# A nanobody series against the C-terminal helix of a MazF family protein

A tyrosine near the end of the target's last helix, the second of an adjacent pair, offered a binder a broad aromatic surface. It belonged to a MazF family transcriptional regulator from Eubacteriales, whose helix also presented aliphatic, amide and acidic side chains. All structures and binding outcomes described here were computed rather than measured.

Target sequence: MPERRDIYTAIIYYRGQSGASKLRPVVILNELENNIVTIAEITSVPPKKNPGFYDKFKEEIVNWEKCGLAEPSWVKCFKENTHNINIGRLHDKIGVMDSQDFENAVMNMYYNN

Starting nanobody sequence: EVQLVESGGGLVKPGGSLRLSCAASGFTISGYFLAWFRQAPGKEREFVSAIGLLGNTKYVDSVKGRFTISRDNAKNSLYLQMNSLRAEDTAVYYCAAISFSSLPHSNIQYWGQGTLVTVSS

Structure prediction before any mutation:
Amino acid sequence: MPERRDIYTAIIYYRGQSGASKLRPVVILNELENNIVTIAEITSVPPKKNPGFYDKFKEEIVNWEKCGLAEPSWVKCFKENTHNINIGRLHDKIGVMDSQDFENAVMNMYYNN
Amino acid sequence: EVQLVESGGGLVKPGGSLRLSCAASGFTISGYFLAWFRQAPGKEREFVSAIGLLGNTKYVDSVKGRFTISRDNAKNSLYLQMNSLRAEDTAVYYCAAISFSSLPHSNIQYWGQGTLVTVSS
């Protein structure tokens, strides 16, 4: 059963691209009823040196290696990068996000949005 | 009965310092995210700073480097150390306790009554 702070792979569908989908890491934020979870997307694309509006929503995962991510990564904390999905869309469990990193990301979601 | 009570507000000259306190009663703060908000006359209430259960902090850009949030779970209290105060920091300051259980849809569970900070010559 997926739990808060678990990191899974999931397929994310992008509009405007025929057949475009990508297996991406996601972190579980909440468990909801009816086998639904709230997730946030994880990216390896760092904030720009000259940051735009969305770069303040990229929250560093300091312990990315210990939680099973392959490279330095950030949680995408902007509200449109948070999704409610059926647990059947989750593929492999990668690991568990460090509690300090998770709290920091959650705080970004709360106070920046 | 749940209460958040702010104290430490007052009149201070630009460049001065104040330390705000927020004492909680009727619940334990250890399970809550804690935050300071402020409201200047004629403006919307704005976020100032927050501190998590594990000590992570966030600040609005205008106060970074000048304000420091802290919590003391043993004293059931939240603090805001305000240094290098400016006229634009003049506002009523509110403490808040924030539930973590339904993120990102957390609601502020409790508000304090507010303490006035006036920064003037």
């Amino acid at each position: 059963m997926p739990e808060r702070r678990d990191i899974y792979t999931a397929i994310i569908y992008y509009r405007g691209q025929s057949g475009a989908s990508k297996l991406r890491p996601v972190v579980i934020l909440n468990e909801l009823e009816n086998n639904i979870v709230t997730i946030a997307e994880i990216t390896s694309v760092p904030p720009k040196k000259n940051p735009g509006f969305y770069d303040k929503f990229k929250e560093e995962i300091v312990n990315w290696e210990k939680c099973g991510l392959a490279e330095p990564s950030w949680v995408k904390c902007f509200k449109e990068n948070t999704h409610n999905i059926n647990i059947g869309r989750l593929h492999d469990k990668i690991g568990v996000m460090d509690s300090q990193d998770f709290e920091n990301a959650v705080m970004n979601m709360y106070y920046n949005n | 009965e749940v209460q958040l009570v702010e104290s430490g507000g007052g009149l201070v000259k630009p460049g001065g310092s104040l330390r705000l306190s927020c004492a909680a009663s009727g619940f334990t703060i250890s399970g809550y995210f804690l935050a300071w908000f402020r409201q200047a006359p004629g403006k919307e209430r704005e976020f100032v700073s927050a501190i998590g259960l594990l000590g992570n902090t966030k600040y609005v850009d205008s106060v970074k480097g000048r304000f420091t949030i802290s919590r003391d779970n043993a004293k059931n209290s939240l603090y805001l150390q305000m240094n290098s105060l400016r006229a634009e920091d003049t506002a009523v300051y509110y403490c808040a306790a924030i539930s973590f259980s339904s993120l990102p849809h957390s609601n502020i569970q409790y508000w304090g009554q507010g303490t006035l900070v006036t920064v003037s010559s």

Numbering is sequential along each chain and follows no antibody scheme. In the starting model, the binder's framework residue F47 lay against that tyrosine, target Y111, while CDR1 and CDR2 covered the helix and CDR3 reached toward target R4 and N30. Each mutant was compared with its parent, the best design up to that point.

## 1. K58T and L103V

Binder K58, in CDR2, formed a salt bridge with target E59, hydrogen-bonded to N104 and lay against M107, N108 and Y111. Binder L103, in CDR3, touched target V106 and made a backbone hydrogen bond to N30. For the K58T/L103V mutant, predicted binding deteriorated sharply. No reliable pose emerged. Threonine is short and uncharged, so losing the salt bridge was a plausible cause, though the mutations were not separated.

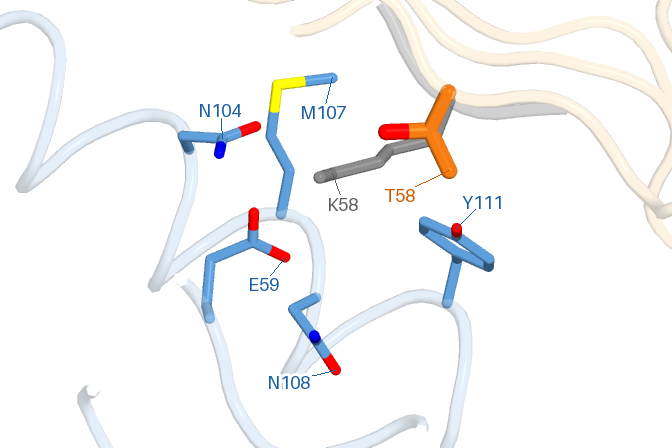
K58T overlaid on the parent's pose, with the old side chain gray, the new one orange and target E59, N104, M107, N108 and Y111 blue. Dashes in these pictures mark polar contacts in a single prediction; the description keeps to bonds found in a majority of the models.

## 2. N56W and K58E

Binder N56, in CDR2, hydrogen-bonded to target E103 and the backbone of Q100, and rested on N104. It became tryptophan, while binder K58, the partner of target E59, became glutamate. When introduced together, these mutations severely impaired modelled binding. The binder could not be placed with confidence, perhaps because like charges now faced each other or the indole crowded a small polar site.

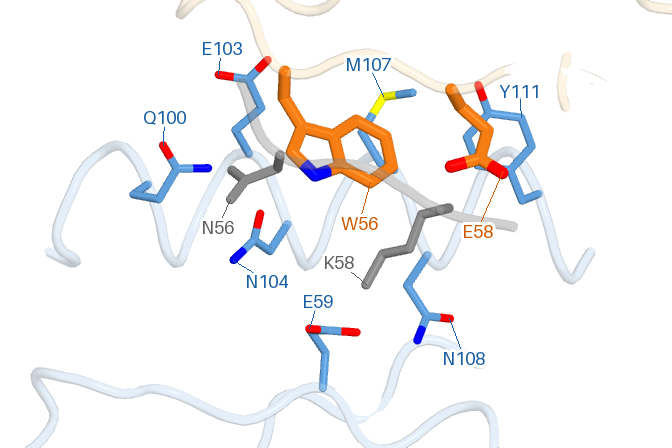
N56W and K58E beside target E59, Q100, E103 and N104.

## 3. F100A and H105Y

In CDR3, binder F100 lay against target R4, F102 and V106, whereas H105 had no steady partner. Computed against the parent, the outcome of F100A/H105Y was positive, and both mutations were carried forward.

Binder A100 made a backbone hydrogen bond to target R4, and Y105 settled against target K79, M109 and N113. Binder P104 also gained target M109, while L103 and S106 lost their contacts with target V106 and Y110, respectively. The loop appeared to have redistributed its grip, although neither mutation could be credited alone.

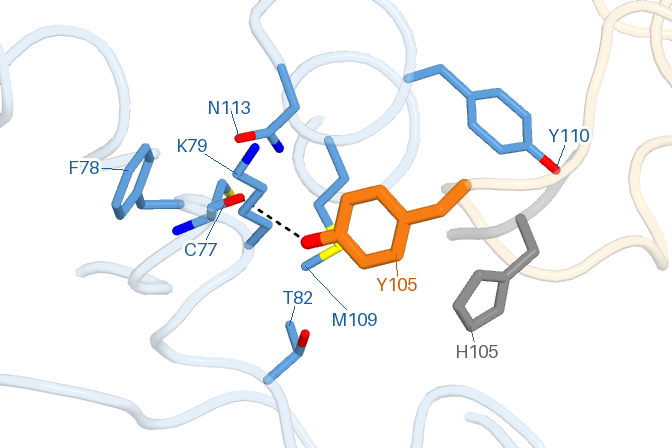
H105Y among target K79, T82, M109 and N113.

## 4. G52D and Y105K

Binder G52, in CDR2, only grazed target E103 and M107, while Y105 rested on target K79, M109 and N113. The G52D/Y105K mutant was predicted to bind far more loosely than the parent. It gave no dependable pose. Each mutation may have brought like charges together, aspartate near target E103 and lysine near target K79.

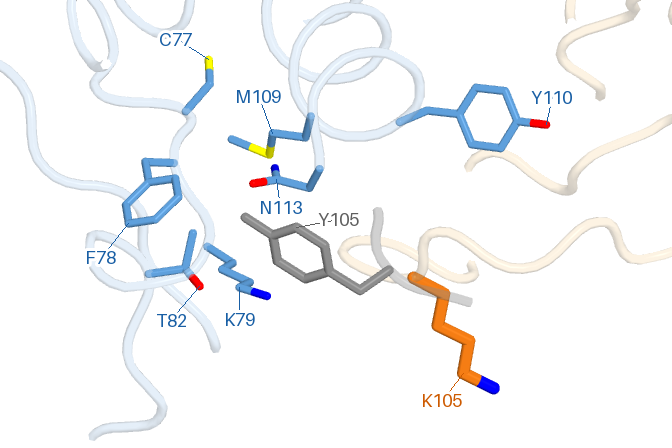
Y105K with target K79, T82, M109 and N113.

## 5. L54K and N56S

Binder L54, in CDR2, covered target S99, Q100 and E103 and made a backbone hydrogen bond to E103, beside the bonds formed by binder N56. Applied to the parent, L54K/N56S strongly disfavored predicted binding. No convincing complex was obtained. Lysine may have packed less well than leucine, and serine may have been too short to replace the amide's hydrogen bonds.

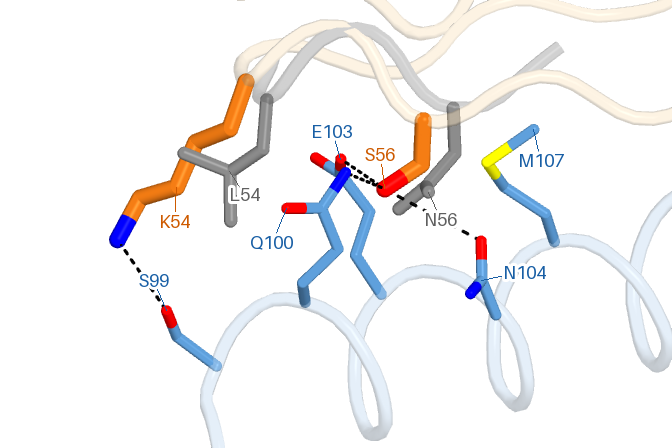
L54K and N56S alongside target S99, Q100, E103 and N104.

## 6. G52K and Y105R

Basic side chains replaced binder G52, close to target E103 and M107, and binder Y105, against target K79 and M109. This mutant was expected to associate far less readily than the parent. Its pose was unresolved. Since both charges had now fared badly at binder position 52, lack of room was a possible explanation, but each had been accompanied by a cation at position 105, near target K79.

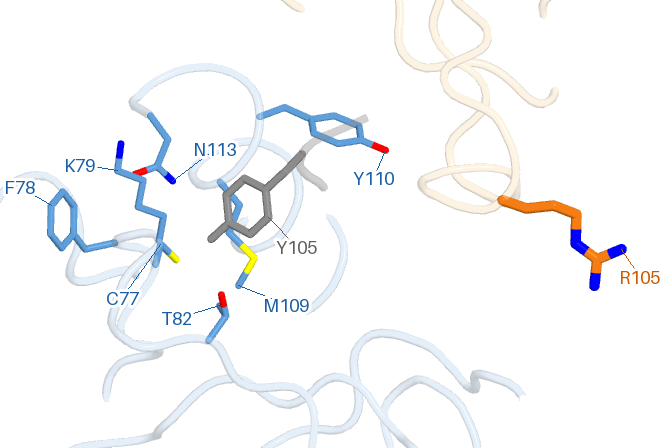
Y105R superimposed on the parent's pose, near target K79, M109 and N113.

## 7. F33L and N56Y

Binder F33, in CDR1, spanned target E103, V106 and M107, while N56 bonded to target Q100 and E103. For the F33L/N56Y mutant, computed binding fell steeply. The model offered no trustworthy contacts. Leucine probably covered less of the helix than phenylalanine, and tyrosine may have been too large for the asparagine's place.

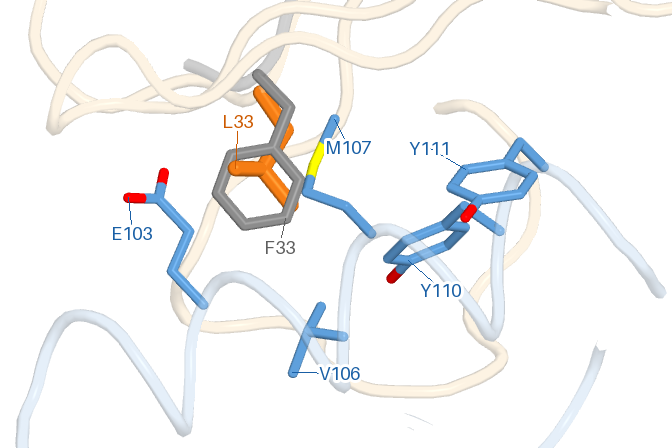
F33L facing target E103, V106, M107, Y110 and Y111.

## 8. G52N and Y105N

Asparagine replaced both binder G52, which skimmed target E103 and M107, and binder Y105, which leaned on target K79, M109 and N113. Introduced into the parent, the pair greatly impaired predicted binding. No pose could be assigned with confidence. These side chains were neutral, so charge alone could not account for all the losses at these positions. Crowding at 52, lost ring packing at 105, or both remained plausible.

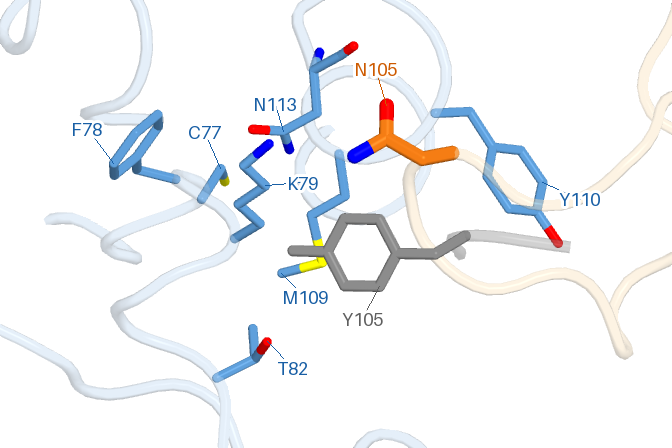
Y105N laid onto the parent's pose, with target K79, T82, M109 and N113.

## 9. L53V and N56D

Binder L53, in CDR2, made a backbone hydrogen bond to target E103, which also accepted a bond from binder N56. Computed against the parent, L53V/N56D was strongly negative for binding. The complex had no well-defined geometry. Aspartate was the likelier cause, because it keeps the shape of asparagine but would replace a hydrogen-bond donor with a negative charge beside target E103.

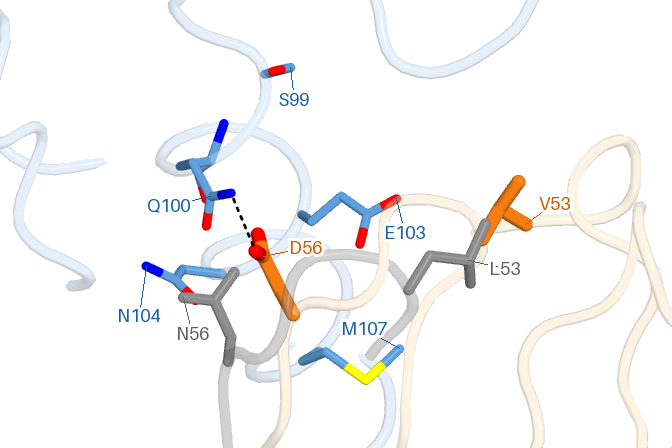
L53V and N56D near target Q100, E103 and N104.

## 10. A100L and Y105F

Binder A100 held target R4 through a backbone hydrogen bond, and Y105 touched target K79, M109 and N113. The A100L/Y105F mutant was predicted to bind more loosely than the parent.

Binder L100 merely brushed target R4 and N30, whereas F105 kept the ring's contacts and added target T82. Binder P104 lost target M109, and in CDR2, N56 exchanged its bond to target E103 for one to N104, which binder K58 now only rested against. Added bulk at position 100 may have shifted the binder, though the missing hydroxyl could also have mattered.

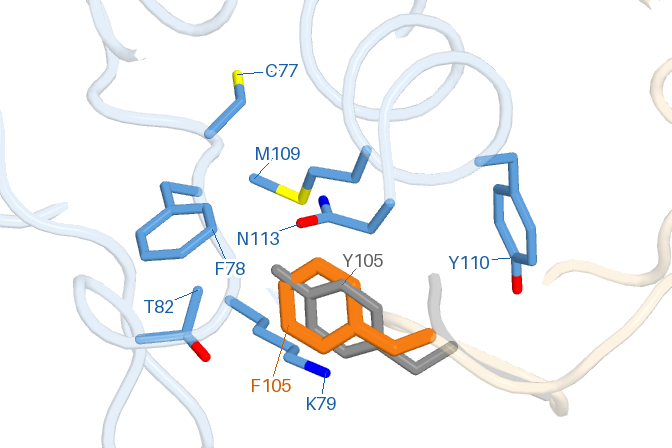
Y105F amid target K79, T82, M109 and N113.

## 11. L103I and Y105P

Binder L103 rested on target N30, and Y105 on the patch around target K79. Applied to the parent, L103I/Y105P was roughly neutral for modelled binding and was not retained. Binder I103 reached target R4, L29, F102 and V106 and made a backbone hydrogen bond to N30, while P105 lay on target V106 and Y110. This new packing may have offset the loss of the tyrosine's contacts.

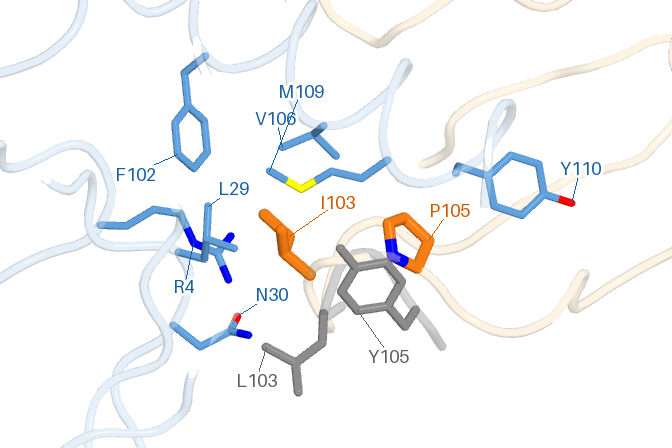
L103I and Y105P with target R4, L29, N30, F102, V106 and Y110.

## 12. N56R and K58R

Arginine replaced binder N56, bonded to target Q100 and E103, and binder K58, which engaged target E59, N104 and M107. The mutant was expected to associate much less readily than the parent. No credible pose was found. Position 58 kept its charge, which suggested that bulk or hydrogen-bond geometry mattered at one or both sites.

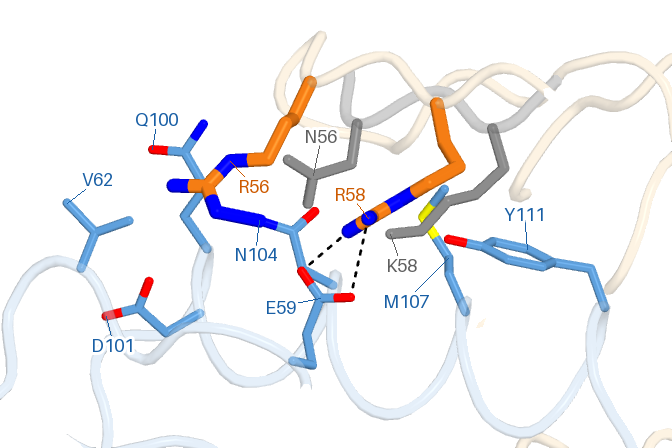
N56R and K58R beside target E59, Q100, N104 and M107.

## 13. L103F

Binder L103, whose packing partner was target N30, became phenylalanine. For this mutant, predicted binding improved, and it became the parent. The ring lay against target V106 and Y110. As the only mutation, L103F accounted for the gain, probably by covering nonpolar surface on the helix.

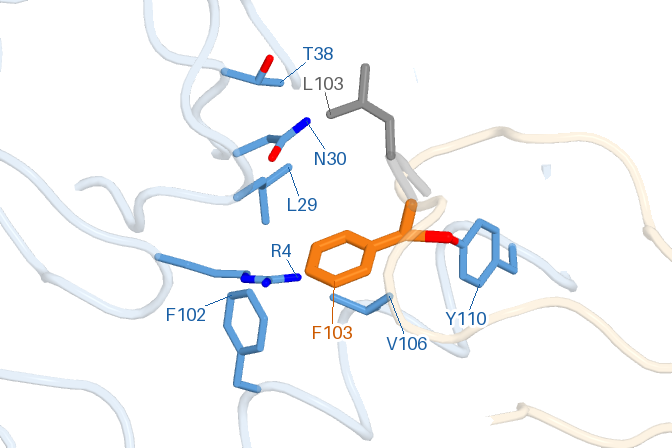
L103F among target L29, N30, F102, V106 and Y110.

## 14. A50P and F103I

Binder A50, in CDR2, touched target Y111, and F103 covered target V106 and Y110. When introduced into the parent, A50P/F103I impaired computed binding.

Binder I103 made only glancing contact with target N30 and Y110. Binder P50 met target M107 and Y111, and binder F47, N56 and V60 gained contacts, although A35 lost target Y111. Removal of the ring, or backbone strain from proline, may have outweighed those additions.

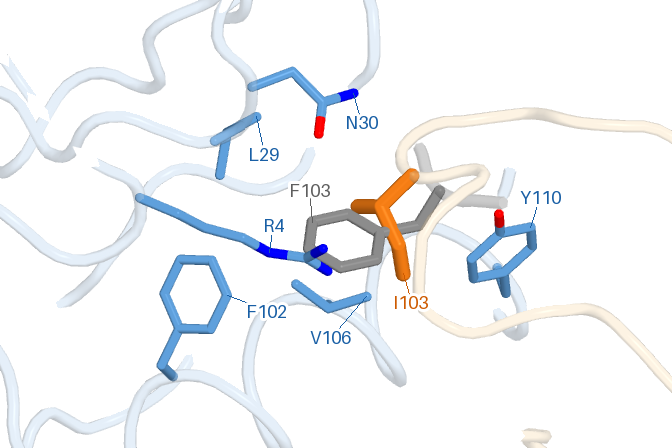
F103I near target N30, V106 and Y110.

## 15. L34I and L53H

Binder L34, in CDR1, scarcely reached target Y111, and L53 made a backbone hydrogen bond to target E103. Computed against the parent, the outcome of L34I/L53H was essentially flat, and neither mutation was kept. Both new residues behaved like the old ones, while binder N56 and S101 added backbone bonds to target E103 and R4, respectively. Position 53 probably tolerated the exchange because its contact did not use the side chain.

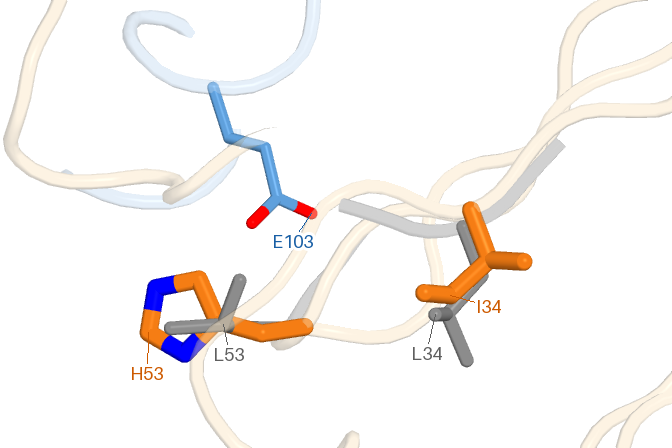
L34I and L53H shown with target E103.

## 16. L53V and F103V

Valine replaced binder L53, backbone-bonded to target E103, and binder F103, seated on target V106 and Y110. This mutant was predicted to bind more tightly than the parent, and both mutations were carried forward.

Binder V53 kept its bond, while V103 touched target N30 and made a backbone hydrogen bond to Y110. Binder F33 gained target Y111, P104 gained target L29, and A100 regained its bond to target R4. Smaller side chains may have let the loops settle closer, though their contributions were not separated. In hindsight, the result pointed toward K58T in mutant 1 and N56D in mutant 9 as the damaging mutations, albeit in different parents.

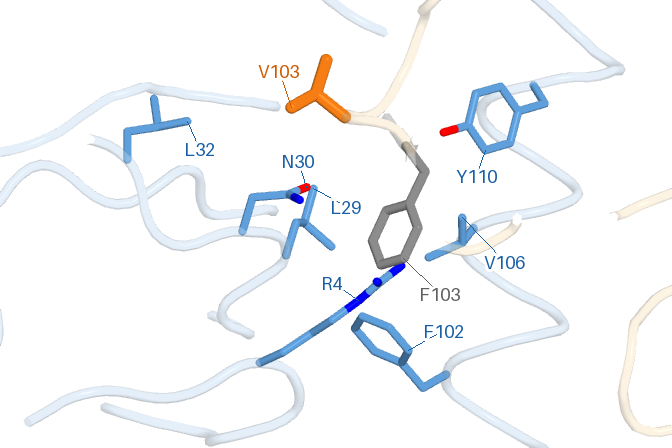
F103V with target R4, L29, N30, V106 and Y110.

## 17. N56G

Binder N56 now hydrogen-bonded to target E103 and to both the backbone and side chain of Q100, and it rested on N104. Applied to the parent, N56G disfavored predicted binding. Glycine only skimmed the helix, and new contacts from binder Y105 to target C77 and F78 did not compensate. This single mutation isolated the value of the asparagine side chain, which most likely lay in its hydrogen bonds.

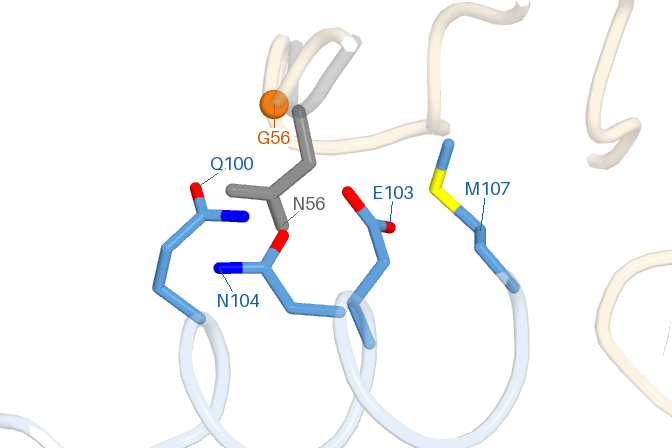
N56G opposite target Q100, E103, N104 and M107.

## 18. Y105H

Binder Y105 lay against target K79, T82, M109 and N113 and hydrogen-bonded to T82 and the backbone of C77. The Y105H mutant was expected to associate about as readily as the parent, so tyrosine stayed.

Histidine kept most of the packing and the bond to target T82, and it bonded to the backbone of target M109, although binder P104 lost that residue. Either polar ring apparently suited the site. This hinted that F100A had mattered in mutant 3, though the loop had since changed.

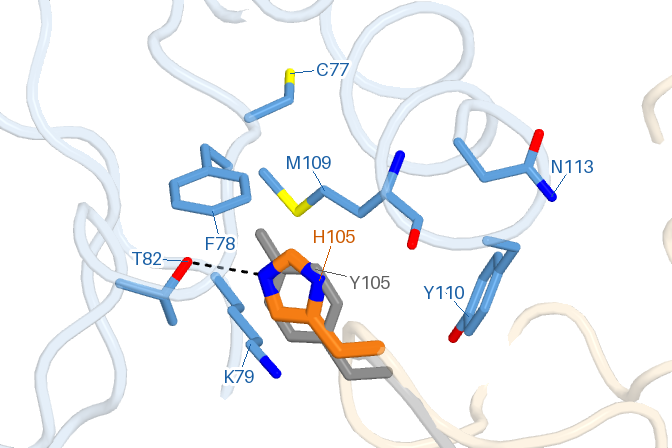
Y105H surrounded by target C77, K79, T82, M109 and N113.

## 19. L34W

Binder L34, in marginal contact with target Y111, became tryptophan. For this mutant, modelled binding deteriorated. Tryptophan was equally peripheral, so the contacts did not explain the loss. This position usually faces a nanobody's core, where a large ring might have disturbed the support for CDR1.

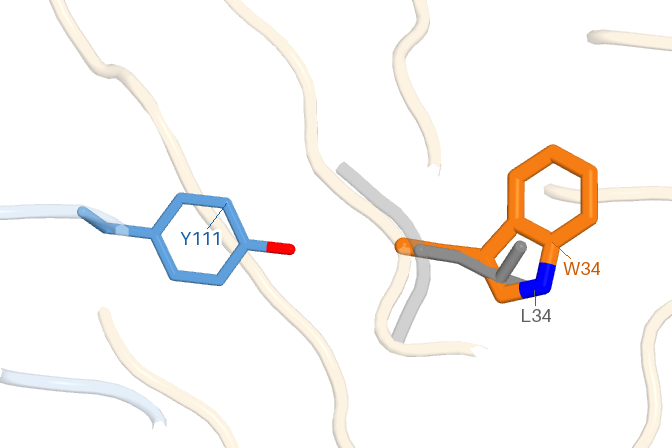
L34W shown with target Y111.

## The best design and what the target favored

Mutant 16 was the best design, with predicted binding far better than that of the starting nanobody. It differed from the start by L53V, F100A, L103V and H105Y.

Final nanobody sequence: EVQLVESGGGLVKPGGSLRLSCAASGFTISGYFLAWFRQAPGKEREFVSAIGVLGNTKYVDSVKGRFTISRDNAKNSLYLQMNSLRAEDTAVYYCAAISASSVPYSNIQYWGQGTLVTVSS

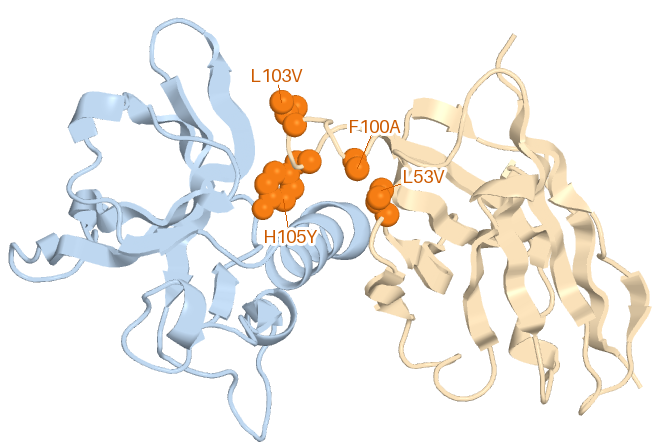
The whole final complex, with the target pale blue, the binder pale orange and the side chains that differ from the start as orange spheres.

The predictions favored precise polar contacts from CDR2 beside a nonpolar seat for the target's tyrosines. Binder N56 supplied a compact, neutral amide for target Q100 and E103, L54 covered the same end of the helix, and K58 supplied a long cation for target E59. Binder F33, A35, F37, F47 and A50 surrounded target Y111, while F33 and I98 met target Y110. Of these binder residues, only N56 was tested alone.

In CDR3, the predictions favored a small residue at position 100 and a polar aromatic ring at 105, although proline was tolerated there alongside I103. Position 103 suited a hydrophobic residue, with phenylalanine ahead of leucine and valine best when paired with V53. Position 53 itself appeared to accept varied side chains while keeping its backbone bond.

The models argued against replacing binder N56 or putting tryptophan at position 34. With the caution due to paired mutations, they also disfavored a side chain at 52, proline at 50, leucine at 100, a cation at 105, and substitution of F33, L54 or K58.